Researcher: The target is an acyl-CoA thioesterase from Alphaproteobacteria: MNAPLISQRPRAGCFSTPIFPAQANHYGTLFAGEALSLMSRAAVLAAAEHAAGDVVMAACSGITFKAPVRVGDVLHLSARVVRSGRASLTVHVEGCAGALGRQETSPVLDGLFQMVAVDADGRPRPISLKGSSHREVA

The starting nanobody, numbered sequentially along the chain, is: QVQLVESGGGLVRTGGSLRLSCAASGSTFRPIGMKWYRQAPGLQREWIATIFSSGSVDYASSVEGRFTGSRENEETVYLYLNNLEPEDTAVYYCEVGFFMSAYYYWGQGTQVTVSS

Backbone model:
């Protein structure tokens, strides 16, 4: 009898996207506002997974554009919860980029996002299942 | 290929202690956090602790004060189980995420059995 060596489930807050001309200035560099929007999406996804429900962003800090991201690059974003309180979360978002079809990447984006778990009315709610139980193990 | 091994389980008497280990490797990307959970036969899986990359640890109320999580390095964490009771009998799993990976992973688990 051989049991699987490893099991897996999908992780929120980790995704990749190519950079298109519409997202860039005429030098071919990704607009800072586009980069921040993508980072915020990653942060919301990671926070919502952790809090098992709706979240809103309260603040962001330490946003660093470490290097230009260019049209033709693939931007990889990875978000993780690094602190959790009663209703609040801190999410660290990192980004790296490299040319399409290449495995080599370098750091390009970094920042912290302060998130708040909310109920259906948008009021802060407790995060009752920190680290959340798994969905059904496939 | 990701490799993840939980270890340190065994048979122990009530009131005893064990140290569980979780070692993750084989990704081109670094681990970004590890969680412990357990599952007894016929029961739903129970979250036990989250060990953040900073080394801070959140605990389930059922084990707070008895279990201690710690991080040795980015790839290895421990869970110290103290004052064990028969209801702590379960398979203990370690879940890990990797930077840039679209998945969380866990291994085959390690069996903890607490006898009267």
């Amino acid at each position: 009898m051989n049991a699987p060596l490893i099991s897996q489930r999908p992780r929120a807050g980790c995704f990749s996207t190519p950079i298109f001309p519409a997202q860039a200035n005429h030098y071919g560099t990704l607009f800072a506002g586009e980069a921040l929007s993508l980072m915020s999406r990653a942060a919301v996804l990671a926070a919502a997974e952790h809090a098992a429900g709706d979240v809103v962003m309260a603040a962001c800090s330490g946003i660093t554009f470490k290097a230009p991201v260019r049209v033709g690059d693939v931007l990889h974003l990875s978000a993780r919860v690094v602190r959790s309180g009663r209703a609040s979360l801190t999410v660290h978002v990192e980004g790296c980029a490299g040319a399409l079809g290449r495995q080599e990447t370098s750091p390009v984006l970094d920042g912290l996002f302060q998130m708040v778990a909310v109920d259906a009315d948008g009021r802060p709610r407790p995060i009752s299942l920190k680290g959340s139980s798994h969905r059904e193990v496939a | 290929q990701v490799q993840l091994v939980e270890s340190g389980g065994g048979l122990v008497r009530t009131g005893g202690s064990l140290r569980l280990s979780c070692a993750a490797s084989g990704s081109t990307f670094r681990p970004i956090g590890m969680k412990w959970y357990r599952q007894a036969p016929g029961l739903q899986r129970e979250w036990i602790a989250t060990i953040f990359s900073s080394g801070s640890v959140d605990y389930a109320s059922s084990v707070e004060g008895r279990f201690t999580g710690s991080r040795e390095n980015e790839e290895t964490v421990y869970l110290y189980l103290n004052n064990l009771e028969p209801e702590d009998t379960a398979v203990y799993y370690c879940e890990v995420g990797f930077f840039m990976s679209a998945y969380y992973y866990w291994g085959q688990g390690t069996q903890v059995t607490v006898s009267s």

Modeller: All the structures and binding effects here come from computation, not measurement.

Researcher: Claim: the D58W/Y104D mutant binds better than the starting design. Agree or disagree?

Modeller: Agree, it is predicted to bind better, and both changes carry forward. In CDR2, position 58 trades target K130 for packing against V82, R83, T90 and L112. In CDR3, D104 gives up the tyrosine's contacts with target E49, keeps the backbone bond to R9, and forms salt bridges with R11 and R80. A broad ring suits the first patch and an acid the second, but the pose also shifts, so neither earns the credit alone.

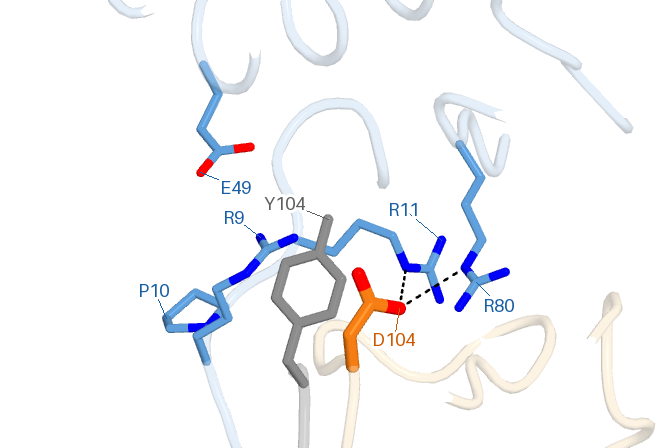
Y104D near target R9, R11, E49 and R80, with the old side chain gray, the new one orange and target residues blue. In every panel, a dashed line is a polar contact in that particular model; some don't hold up in repeat predictions, and the text doesn't count them.

Researcher: Verdict on K35S/D104S?

Modeller: Strongly detrimental in the prediction, with no reliable pose. K35, in CDR1, lies against target R80 and hydrogen-bonds to the V81 backbone. Serine is much shorter, and at 104 it cannot form salt bridges. Either change could be responsible.

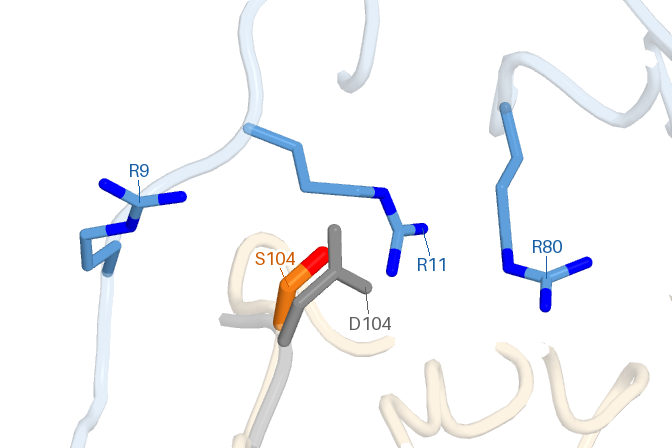
D104S with target R9, R11 and R80.

Researcher: Is K35Y alone predicted to improve on the best design so far?

Modeller: No, it is predicted far worse, and its placement is uncertain. Tyrosine removes a positive charge beside target R80, which sounds helpful, but its rigid ring may not fit where the flexible lysine does.

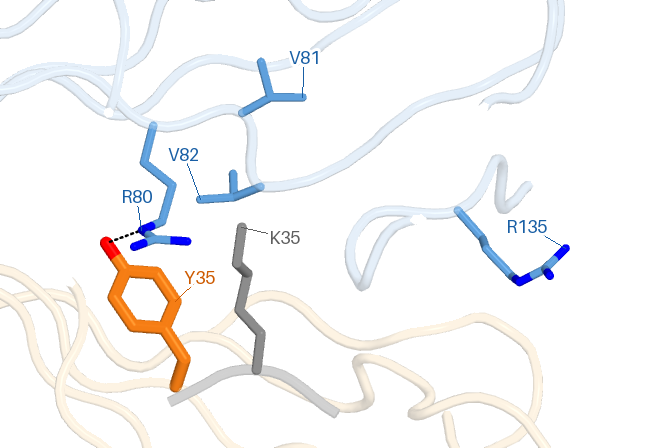
K35Y with target R80, V81, V82 and R135.

Researcher: Is the effect of E95Q/D104G on affinity positive, negative or null?

Modeller: Strongly negative, as modelled, with no dependable pose. E95, in CDR3, pairs with target R9 and R80, and D104 with R11 and R80. Neutralizing both plausibly leaves this arginine cluster without partners.

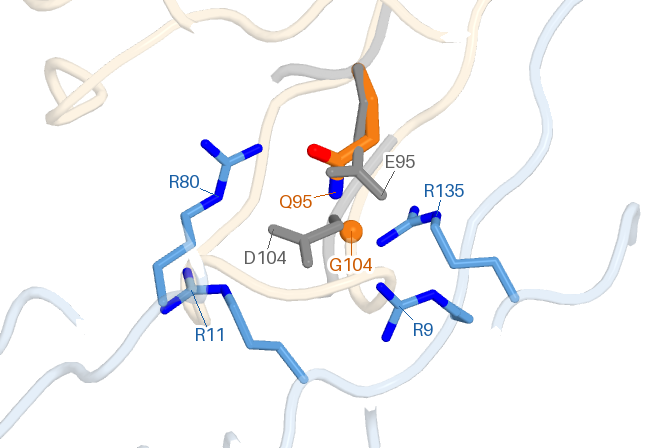
E95Q/D104G laid onto the earlier design's pose, with target R9, R11, R80 and R135.

Researcher: Claim: S101T/D104G/Y105I is the better binder. Agree?

Modeller: Disagree; it is expected to bind far worse and finds no convincing pose. In the best design so far, S101 makes a backbone hydrogen bond to target R11, and Y105 rests on I6 and Q8. Losing D104's charge is a suspect again, though the two branched replacements could also disturb CDR3.

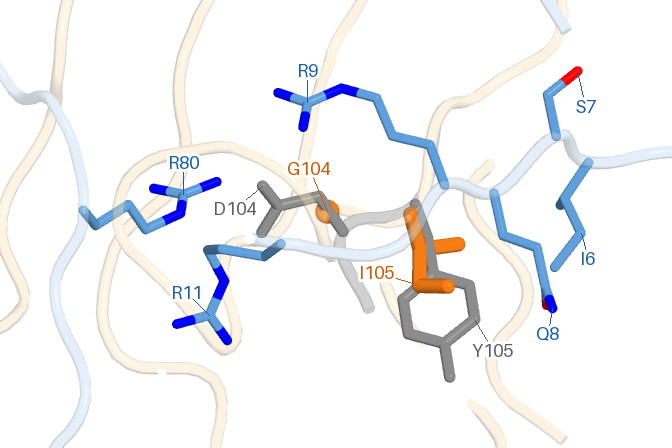
D104G and Y105I laid onto the earlier design's pose, with target I6, S7, Q8, R9, R11 and R80.

Researcher: What is the verdict on F98I?

Modeller: Very detrimental, by the prediction. F98, in CDR3, makes a backbone hydrogen bond to target R11, whereas isoleucine keeps no steady contact. The pose moves, and binder E95 loses its salt bridge with R9. Since the original contact involves backbone, the ring may matter by shaping the loop.

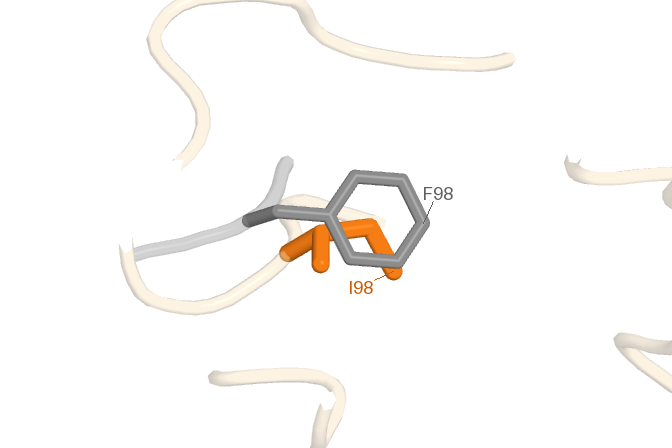
F98I, with no target residue close enough to be drawn.

Researcher: Is the R30T/F98R mutant predicted to be the better binder?

Modeller: No, predicted much worse. R30, in CDR1, forms a salt bridge with target E94, which threonine only grazes. R98 makes a backbone bond to target R80 instead of R11, and the binder shifts. Losing a charge pair and adding a positive charge near arginines could both hurt.

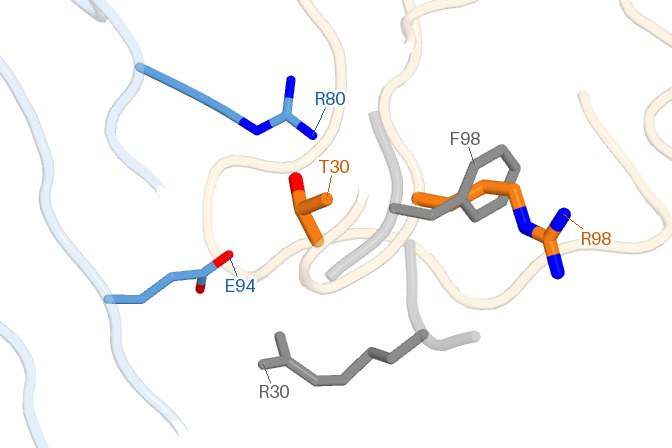
R30T/F98R with target R80 and E94.

Researcher: Is the effect of K35P positive, negative or null?

Modeller: Positive for predicted affinity, and it carries forward. Proline gives up the hydrogen bond to target V81 but still packs against R80, without the like charge. Framework Y37 and R45 also gain contact with target L129. Given the tyrosine result, this position seems to favor a side chain that is compact as well as uncharged.

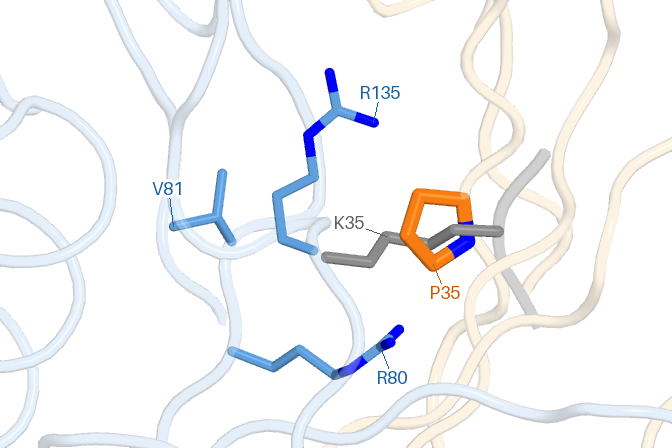
K35P with target R80, V81 and R135.

Researcher: Claim: G97M/Y105W beats the best design so far. Agree or disagree?

Modeller: Disagree; it is predicted to bind worse. In CDR3, G97 hardly meets the target, while methionine presses on R80 and V82. Position 105 moves from target Q8 to I6. The pose shifts, breaking binder R30's salt bridge with E94 and the contacts of G33 and P35 with R80. The added bulk may displace CDR1.

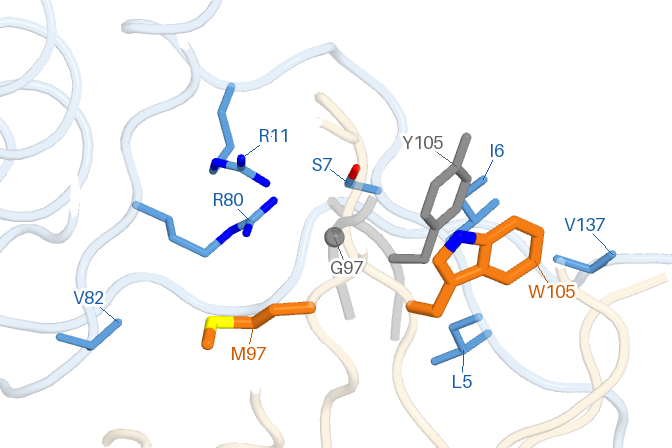
G97M/Y105W with nearby target residues, including I6, R11, R80 and V82.

Researcher: Verdict on G33S/P35A/E95D?

Modeller: Beneficial in the prediction, so all three carry forward. S33, in CDR1, keeps the backbone bond to target R80 and adds another hydrogen bond to it. A35 only brushes R80, and the shorter D95 retains the salt bridges with R9 and R80. Binder M100 gains target C14 and F15, and F52 gains H92. The binder may seat more snugly, though no single change is isolated.

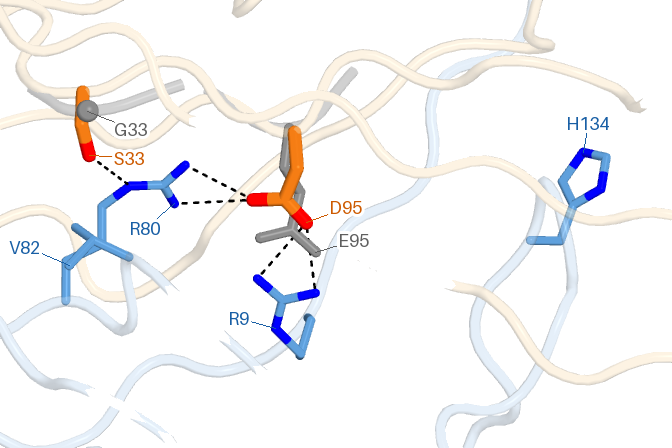
G33S and E95D with target R9, R80, V82 and H134.

Researcher: Is R30S/Y103D/D104M predicted to bind better?

Modeller: No, far worse, with no trustworthy pose predicted. It removes R30's charge pairing with target E94, Y103's ring from Q8, R9 and P10, and the acid at 104, which now bridges R9, R11 and R80. The new acid at 103 does not make up for these losses.

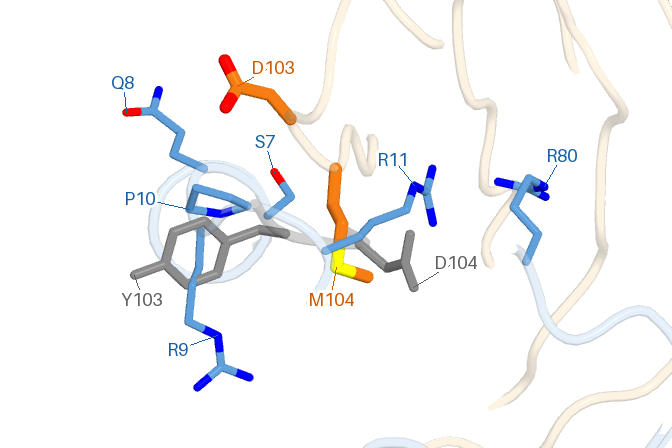
Y103D and D104M with target S7 to R11 and R80.

Researcher: Positive, negative or null for I32V/D95W/G97Q?

Modeller: Strongly negative for computed affinity, and no pose is reliable. Binder I32, D95 and G97 all sit by target R80. Valine trims the packing side chain, tryptophan replaces the acid that pairs with R9 and R80, and glutamine adds bulk. Lost charge and crowding are both plausible causes.

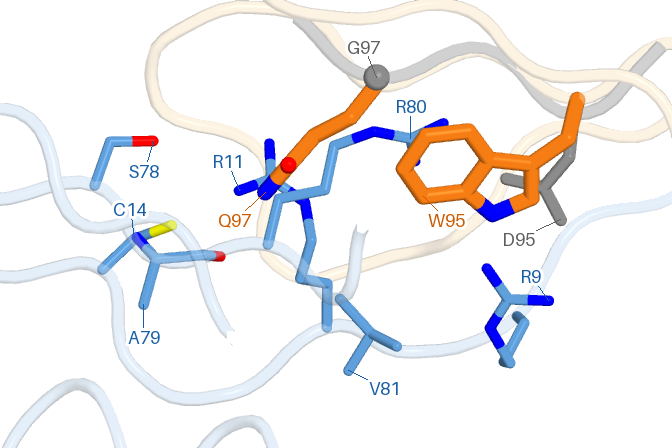
D95W and G97Q laid onto the earlier design's pose, with target residues including R9, R11 and R80.

Researcher: Claim: Y103G makes a better binder. Agree?

Modeller: Disagree; it is predicted to bind far worse, without a settled pose. The tyrosine lies across target Q8, R9 and P10. Glycine removes that surface and probably loosens a stretch of CDR3 whose neighbors, A102 and D104, pair with the target backbone.

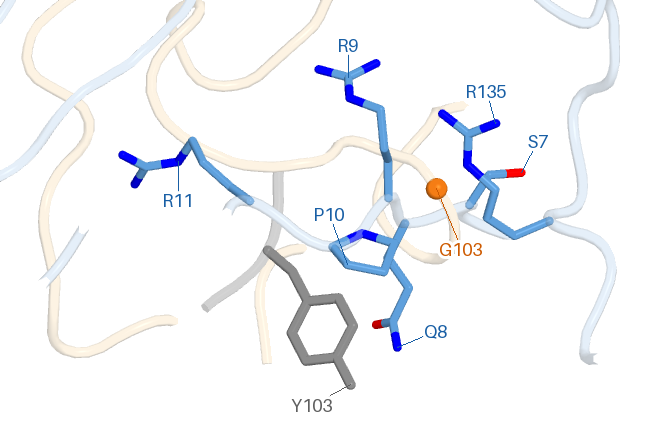
Y103G laid onto the earlier design's pose, with target S7 to R11 and R135.

Researcher: And the verdict on W58S/S101D/Y103L?

Modeller: Predicted to be highly detrimental. S58 loses the tryptophan's packing, barely reaching target L112. D101 keeps the backbone bond to R11 but gains no salt bridge. L103 holds Q8 and R9 and adds a backbone bond to R11, but loses P10. The pose shifts and binder R30 parts from target E94. Losing the two aromatic rings is a likely cause.

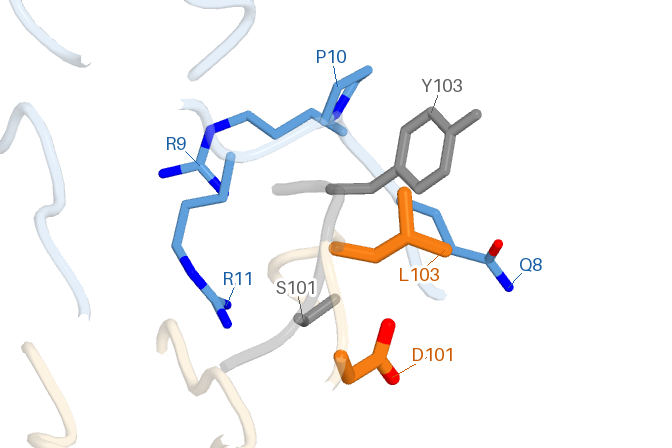
S101D and Y103L with target Q8, R9, P10 and R11.

Researcher: Is the D104E mutant predicted to be the better binder?

Modeller: No, predicted worse. Glutamate keeps the backbone bond to target R9 and the salt bridges with R11 and R80, but drops the salt bridge with R9. Binder M100 also loses target C14, F15 and L77. With charge unchanged, the extra length seems to be what fits less well.

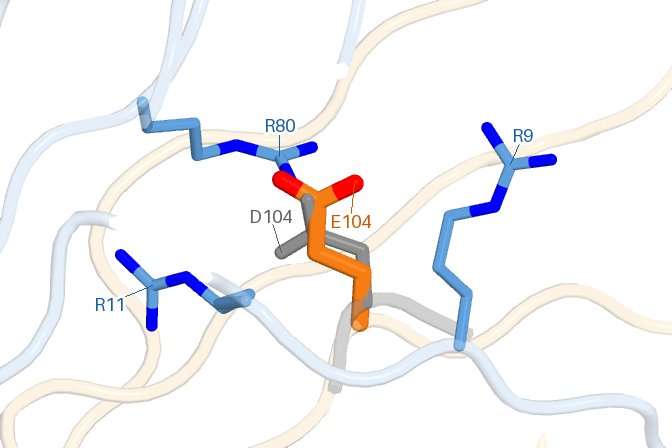
D104E with target R9, R11 and R80.

Researcher: Is the effect of G97W/S101D/D104L positive, negative or null?

Modeller: Strongly negative, as predicted, with no credible pose. Tryptophan puts a large ring where glycine sits beside target R80, and leucine cannot replace D104's salt bridges. An acid at 101 does not rescue the mutant, which suggests that where the charge sits matters.

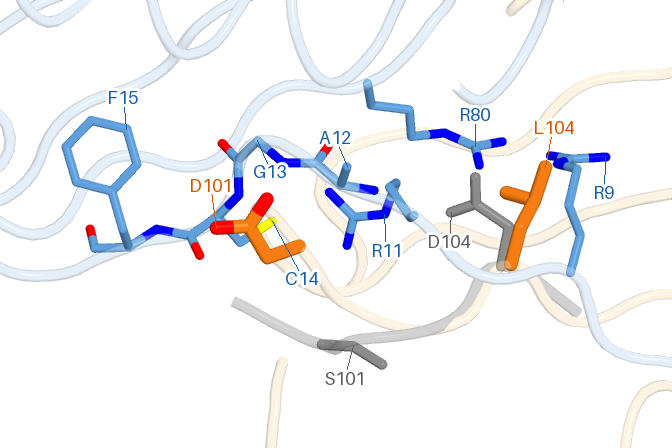
S101D and D104L laid onto the earlier design's pose, with target residues including R9, R11 and R80.

Researcher: Which design comes out best overall?

Modeller: The one carrying G33S/K35A/D58W/E95D/Y104D relative to the start. It is predicted to bind far better, and its modelled interface is confident: QVQLVESGGGLVRTGGSLRLSCAASGSTFRPISMAWYRQAPGLQREWIATIFSSGSVWYASSVEGRFTGSRENEETVYLYLNNLEPEDTAVYYCDVGFFMSAYDYWGQGTQVTVSS

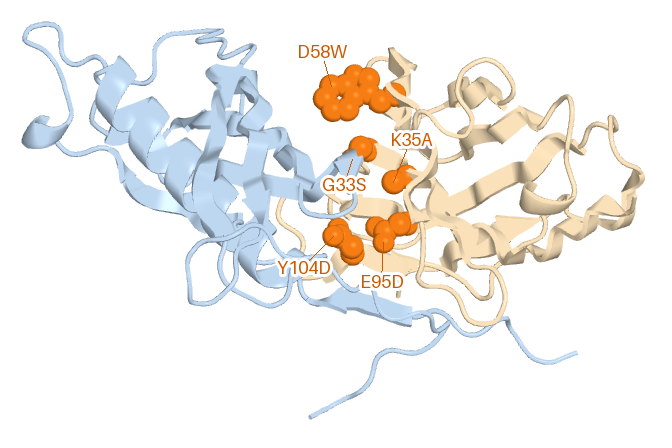
The final complex, with the target pale blue, the binder pale orange and side chains that differ from the start as orange spheres.

Researcher: What does this target want from a binder?

Modeller: The predictions favor acids facing target R9, R11 and R80, with aspartate at binder positions 95 and 104. At 104, even glutamate does less well. Around R80 they favor small, uncharged residues: serine at 33, alanine or proline at 35, and glycine at 97. The evidence for 33, 95 and 97 comes only from combined changes.

They also favor keeping F98, which may shape CDR3, and Y103 over target Q8 to P10, along with the backbone pairing of A102, D104 and W106 with target R11, R9 and S7. The best design adds tryptophan at 58 on the patch around target V82 and L112, and keeps R30 opposite E94.

What to avoid, on these predictions, is neutralizing either acid, placing bulk or positive charge beside target R80, and replacing the aromatic rings at 98 and 103.